Target, the PTS EIIB type-1 domain-containing protein from Globicatella: MSSKEIAAEIISAVGKTNIKEVTHCATRIRFNVENKKIIAKSNIEALDVVKGTLILNNQFQVFIELSEIQSIYDAILEIVQ

Starting binder, a 72-residue minibinder: GEEEYEGFSNSKAFREFATVQMRNMIEVVRMKGITDLNKYKDYFLRMDRAKNKGDVNEFIRVLEELDEEVKQ

Modelled complex:
């Protein structure tokens, strides 16, 4: 899957209108969300580039292959901006 | 801890995840061209300790501190 396709799958699973903010670091993409309970976590975890997920204080974190994280983050910004 | 977290069904799952993340961070430090890894030794010792205790909150807290350190 392309980075754009992966980003679209992640945004669909999180819910585009559910996202208040997106940031990233070296190992993960972080979503500050309105409602953590609507996130379809299993759909995200099924993506090969996704190494794990967790939720902490209404922040949903997606751990992504190191080589892919920047391109996926950039694609996410294109969708949510 | 005091924060709500989800994602791990048991301590084994957390330890496996933490092991992978520590290896990833070592690679990130190396890819940044950082040659003096002693500067980062305390972060990895703290993460290893949190991993062995099953302390998810502490592990993620230290990981966040390290993320900020390597952004420079």
């Amino acid at each position: 899957m392309s980075s754009k396709e992966i980003a679209a799958e992640i945004i669909s699973a999180v819910g585009k209108t559910n996202i208040k903010e997106v940031t990233h670091c070296a190992t993960r993409i972080r979503f500050n969300v309105e409602n953590k309970k609507i996130i379809a976590k299993s759909n995200i975890e099924a993506l090969d580039v996704v190494k794990g997920t967790l939720i902490l204080n209404n922040q949903f974190q997606v751990f992504i292959e190191l080589s892919e994280i920047q391109s996926i983050y950039d694609a996410i910004l294109e969708i949510v901006q | 801890g005091e924060e709500e977290y989800e994602g791990f069904s048991n301590s084994k799952a957390f330890r496996e995840f933490a092991t992978v993340q520590m290896r990833n961070m070592i690679e990130v430090v190396r890819m940044k061209g950082i040659t003096d890894l002693n500067k980062y030794k305390d972060y990895f010792l703290r993460m290893d300790r949190a991993k062995n205790k099953g302390d998810v909150n502490e592990f993620i807290r230290v990981l966040e501190e390290l993320d900020e350190e390597v952004k420079q």

The site centers on target strands carrying R28, K51 to L56, and F63. Around them lie the A26–T27 and N57–N58 loops and the helical residues K36, L66 and S67. The binder meets this surface with its N-terminal loop and helices 1 and 3.

All structures here are computed, and each outcome reflects a prediction about the interface, not a measured affinity. Substitutions always refer to the binder, and each mutant is built on and compared with the incumbent, the best design so far.

## Mutant 1

M31R + I60L + L63F is predicted to destabilize the complex. In the starting design, binder I60 rests on target L54, binder L63 lies against target R28 and F63, and binder M31 has no consistent partner. Reshaping two packed side chains may spoil their fit, but the mutant's pose is too uncertain to confirm this.

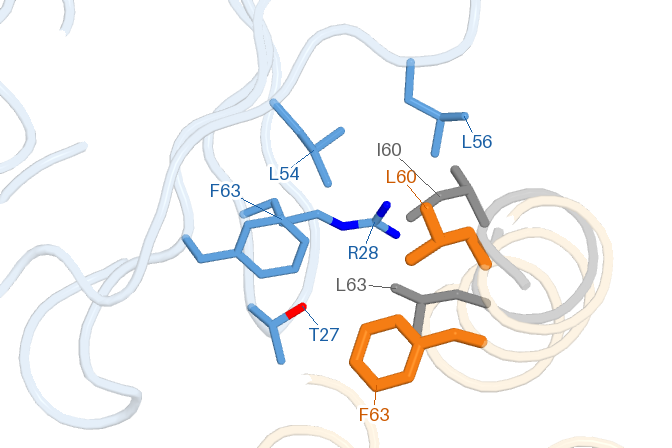
L63F and I60L near target R28, L54 and F63, with old side chains in gray, new ones in orange and target residues in blue. Throughout, dashed lines are the polar contacts of just the one model drawn; the text goes by what most predictions agree on, which may be fewer bonds.

## Mutant 2

E3K + E4Y is predicted to be tolerated, with no gain to displace the incumbent. Binder E3 touches target L56 and N57, while binder E4 forms a salt bridge with target K36 and backbone hydrogen bonds with target N57. Tyrosine cannot keep the salt bridge, so that pairing may be dispensable, though no reliable pose emerges.

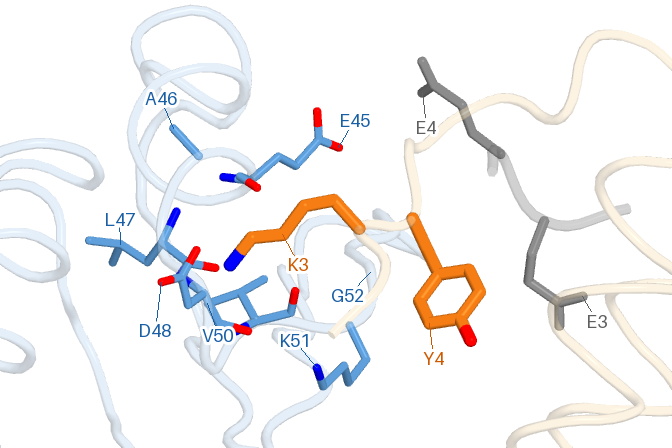
E4Y and E3K laid onto the incumbent's pose, with target E45 to D48 and V50 to G52.

## Mutant 3

For E4D + E6L + V28R, the predicted effect is negative. The substitutions shorten the acid paired with target K36, remove the one paired with target K41, and put a long cation where valine packs against target A26 and L66. Any of these could be costly, and the placement is too doubtful to separate them.

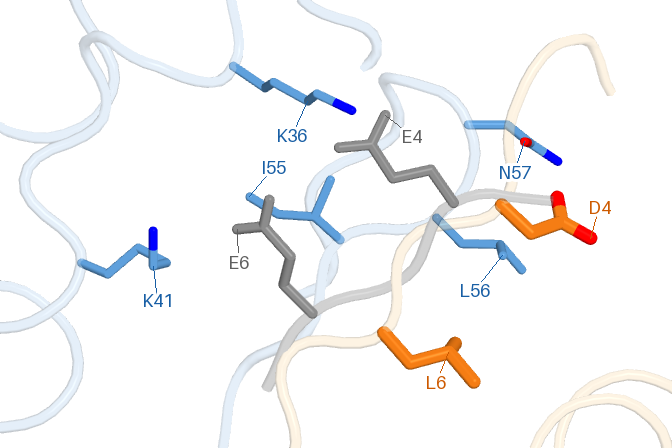
E4D and E6L laid onto the incumbent's pose, near target K36, K41 and I55 to N57.

## Mutant 4

E64D + D67M has a neutral predicted effect, and the incumbent stays. Both original acids on helix 3 form salt bridges with target R28 and R30. Aspartate keeps a negative charge at position 64, whereas methionine gives it up at 67. Without a trustworthy pose, it is unclear whether anything compensates.

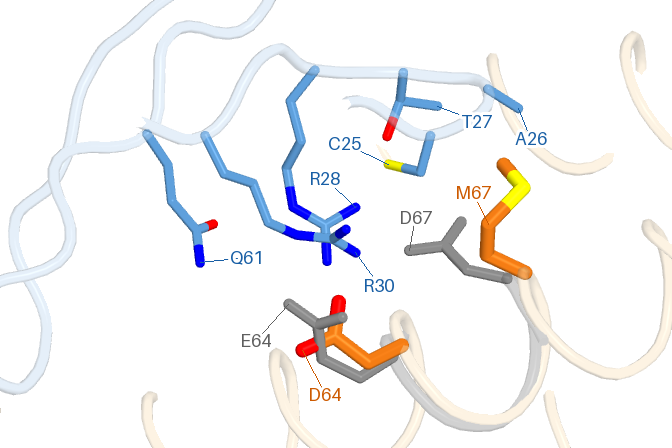
D67M and E64D laid onto the incumbent's pose, near target C25, R28 and R30.

## Mutant 5

V28M + L63Y is predicted to be damaging. Both substitutions enlarge a packed side chain: the valine lies on target A26 and L66, the leucine on target R28 and F63. As in mutant 1, an aromatic at binder position 63 accompanies a loss, which hints at limited room. Neither model is reliable, however, and neither isolates that change.

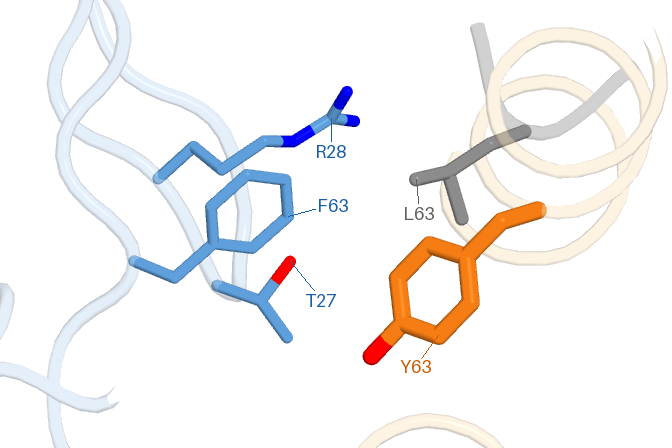
L63Y beside target T27, R28 and F63.

## Mutant 6

Q21I + N24S is predicted to stabilize the complex and becomes the incumbent. Isoleucine keeps glutamine's contact with target F63, offering the ring a wholly nonpolar partner. Serine still touches target L66 and adds a hydrogen bond to target K51, which binder V20 now also meets. These gains plausibly outweigh the lost salt bridge from binder E6 to target K41.

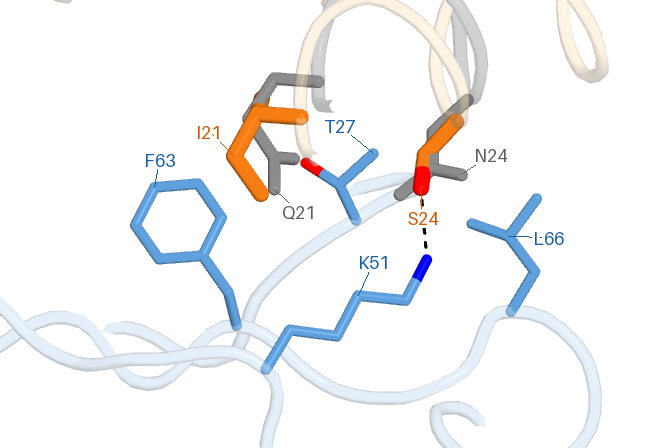
N24S and Q21I among target T27, K51, F63 and L66.

## Mutant 7

The predicted effect of E4G + I21M is negative. Glycine removes the salt bridge to target K36 and may loosen the backbone that bonds to target N57. Methionine replaces the branched isoleucine on target F63 with a more flexible chain. The mutant cannot be placed with confidence, so either could be responsible.

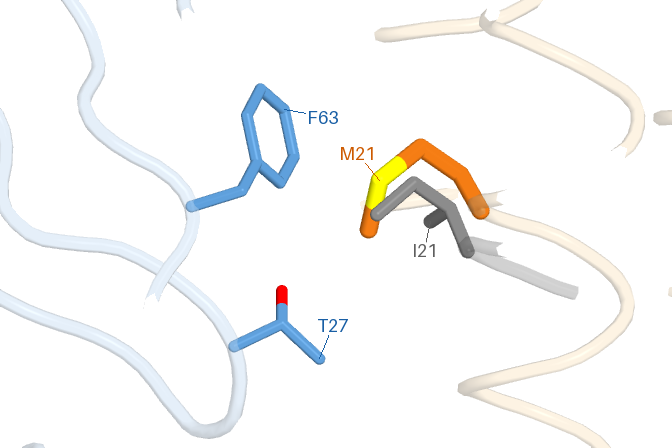
I21M near target T27 and F63.

## Mutant 8

I21M + D67M is predicted to be severely damaging. It alters the contact with target F63 and removes the aspartate that touches target C25 and pairs with target R28 and R30. The methionines may fail to replace those interactions in this background, although no dependable pose shows where they go.

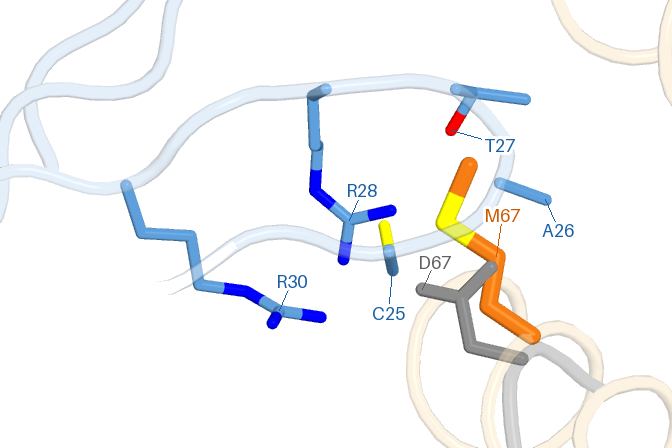
D67M laid onto the incumbent's pose, near target C25, A26, R28 and R30.

## Mutant 9

E3I + N57K + E64D is predicted to be advantageous, and all three substitutions carry forward. Binder I3 only grazes target L56 and N57, as the glutamate did. Binder K57 gains a faint contact with target L56, and the shorter D64 keeps both salt bridges to target R28 and R30. Such small changes in contact do not explain the improvement.

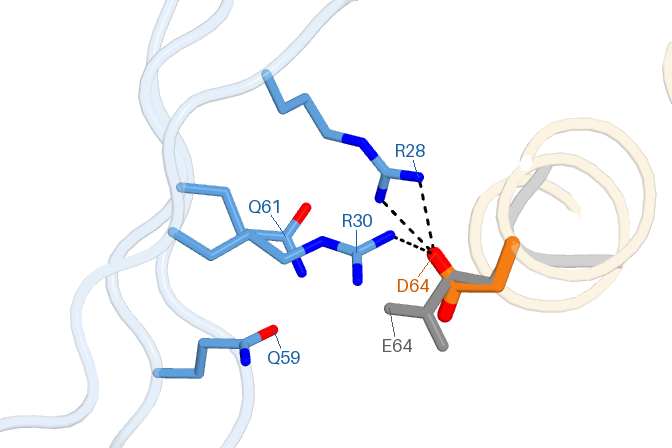
E64D near target R28, R30, Q59 and Q61.

## Mutant 10

E4G + D67M is predicted to destabilize the complex greatly. It removes salt bridges in two separate regions, from the binder's loop to target K36 and from helix 3 to target R28 and R30. Losing both, with a more flexible loop besides, could account for the result, but the pose is unresolved.

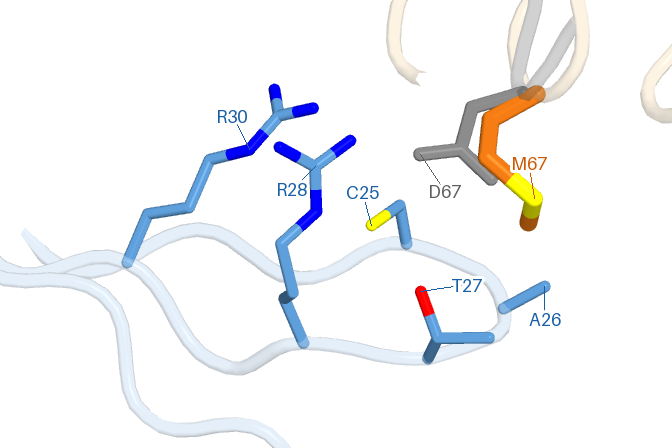
D67M laid onto the incumbent's pose, beside target C25 to R28 and R30.

## Mutant 11

With E27N + D67M, the predicted effect is negative. Binder M67 trades the aspartate's salt bridges for packing on target A26 and T27, and binder I60 gains target L56 and F63. Meanwhile, asparagine loses the glutamate's contact with target L66. Binder E4 also loses its salt bridge to target K36, S24 its hydrogen bond to target K51, and V28 its contact with target A26. The new packing apparently falls short of covering these losses.

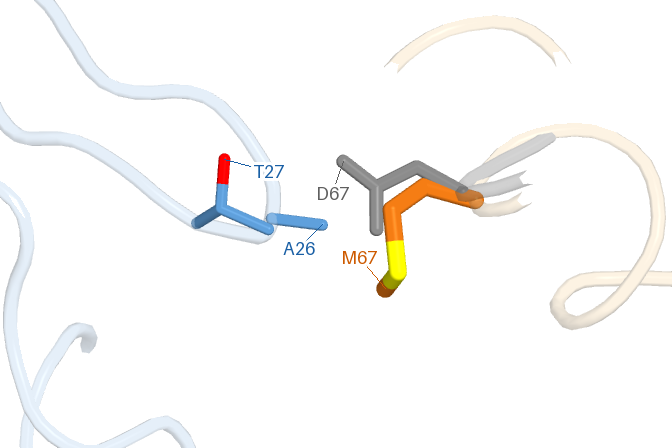
D67M by target A26 and T27, with the old binder laid onto the new pose.

## Mutant 12

I21M + D67M is now predicted to stabilize the complex greatly, and it becomes the incumbent. Binder M21 packs on target T27, where isoleucine met target F63. Binder M67 gives up the arginine salt bridges to cover target A26 and T27, whose methyl groups suit a nonpolar partner. Binder I3 gains a backbone hydrogen bond to target K36 and packs on target K37 and I55. The links from binder E4, S24 and E27 to target K36, K51 and L66, respectively, disappear.

The same pair fared very poorly in mutant 8, and the two backgrounds differ only by E3I + N57K + E64D. Its predicted value therefore depends on context, perhaps because I3 helps secure the adjusted pose.

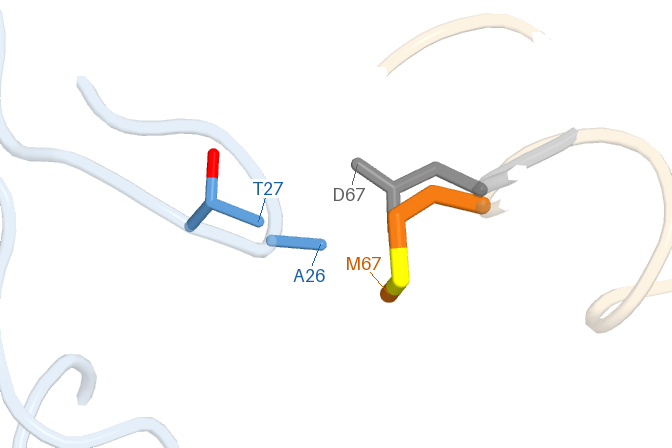
D67M against target A26 and T27, with the old binder laid onto the new pose.

## Mutant 13

Y5F + V20A has a strongly negative predicted effect. Without its hydroxyl, the ring at binder position 5 moves from target L56 to L54. Binder A20 loses valine's contact with target K51, which binder M21 picks up. Binder I3 also loses its hold on target K36, K37 and I55, suggesting that the loop is displaced.

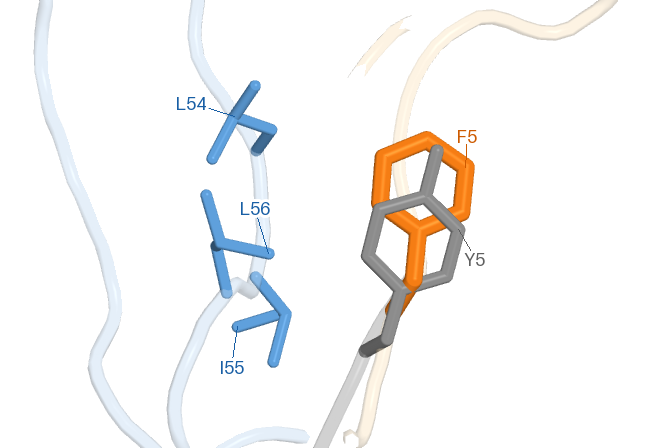
Y5F near target L54, I55 and L56.

## Mutant 14

E4G + E27N is predicted to be highly damaging. Binder position 27 has no lasting contact before or after. Binder E4, however, makes backbone hydrogen bonds with target N57 and N58, and these vanish with glycine, along with the I3 contacts gained in mutant 12. Binder K57 packs on target L56, apparently too little to compensate. Glycine has the necessary backbone atoms, so its flexibility is a likely problem.

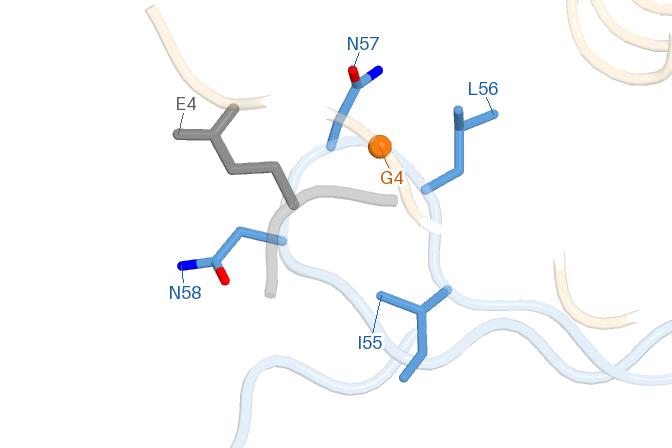
E4G alongside target I55, L56, N57 and N58.

## Mutant 15

E4G + Y5F is predicted to destabilize the complex severely. Neither new residue holds a stable contact, so the backbone bonds to target N57 and N58 and the ring's packing on target L56 are gone. Binder I3 again loses its partners. New contacts from binder F17, M21 and K57 to target G52, K51 and L56, respectively, seem a poor exchange for the loop's grip.

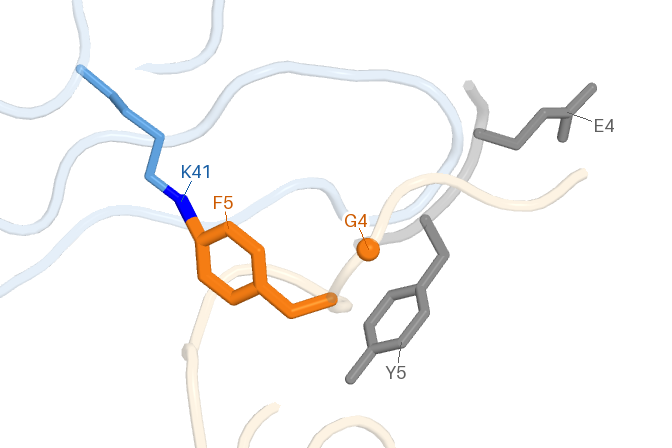
E4G and Y5F with target K41, the old binder laid onto the new pose.

## Mutant 16

For V20A + K71N, the predicted effect is positive, and both substitutions are kept. Binder A20 retains the contact with target K51, and N71 brushes target A26 where lysine had no regular partner. Binder M21 leaves target T27 for K51 and L66, while binder S24 gains a hydrogen bond to target E65. Binder I3 loses its hydrogen bond to target K36 and its packing on target K37.

The smaller alanine may let helix 1 settle differently, though neither substitution is tested alone. Its presence here makes Y5F the likelier source of the loss in mutant 13.

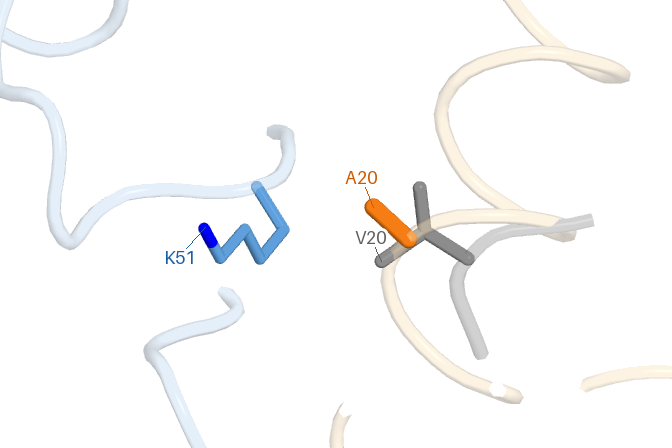
V20A beside target K51.

## What the predictions favor

Mutant 16 is the best design overall, with a confidently modelled interface and a large predicted gain over the start. It carries E3I + V20A + Q21M + N24S + N57K + E64D + D67M + K71N.

Final binder: GEIEYEGFSNSKAFREFATAMMRSMIEVVRMKGITDLNKYKDYFLRMDRAKNKGDVKEFIRVLDELMEEVNQ

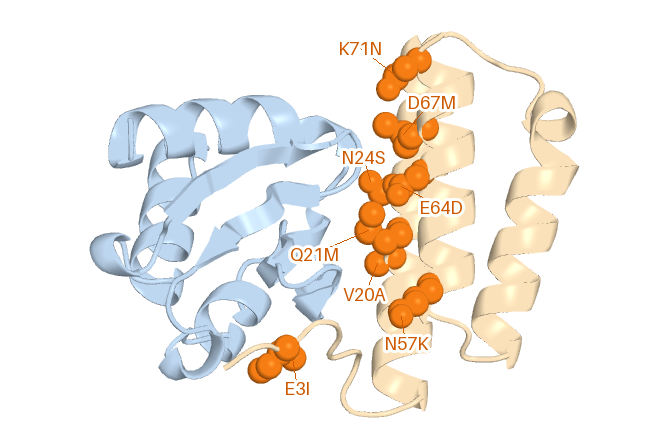
The whole final complex, with the target in pale blue, the binder in pale orange and side chains that differ from the start as orange spheres.

The predictions favor an N-terminal loop that lies along the target's L54–N58 stretch. Binder E4 and E6 supply backbone hydrogen bonds, while the nonpolar I3 packs on target K36 and I55, and the aromatic Y5 and F8 cover target L56 and L54.

On helix 1, they favor hydrophobic side chains at binder positions 17, 21, 25 and 28, covering target F63, L66 and the aliphatic stem of K51. Alanine suffices at position 20, and a small polar serine at 24 bonds to target E65 and the L66 backbone. On helix 3, binder I60 packs on target F63, L63 and M67 cover the target's A26–T27 loop, and the short acid D64 engages target T27 and R28. The methionines at 21 and 67 are favored as a pair, and only with E3I + N57K + E64D already present.

The changes to avoid are glycine at binder position 4, phenylalanine at 5 and, more tentatively, asparagine at 27, larger residues at 28 and aromatics at 63. Every mutant carrying one has a negative predicted effect, although each also carries another substitution.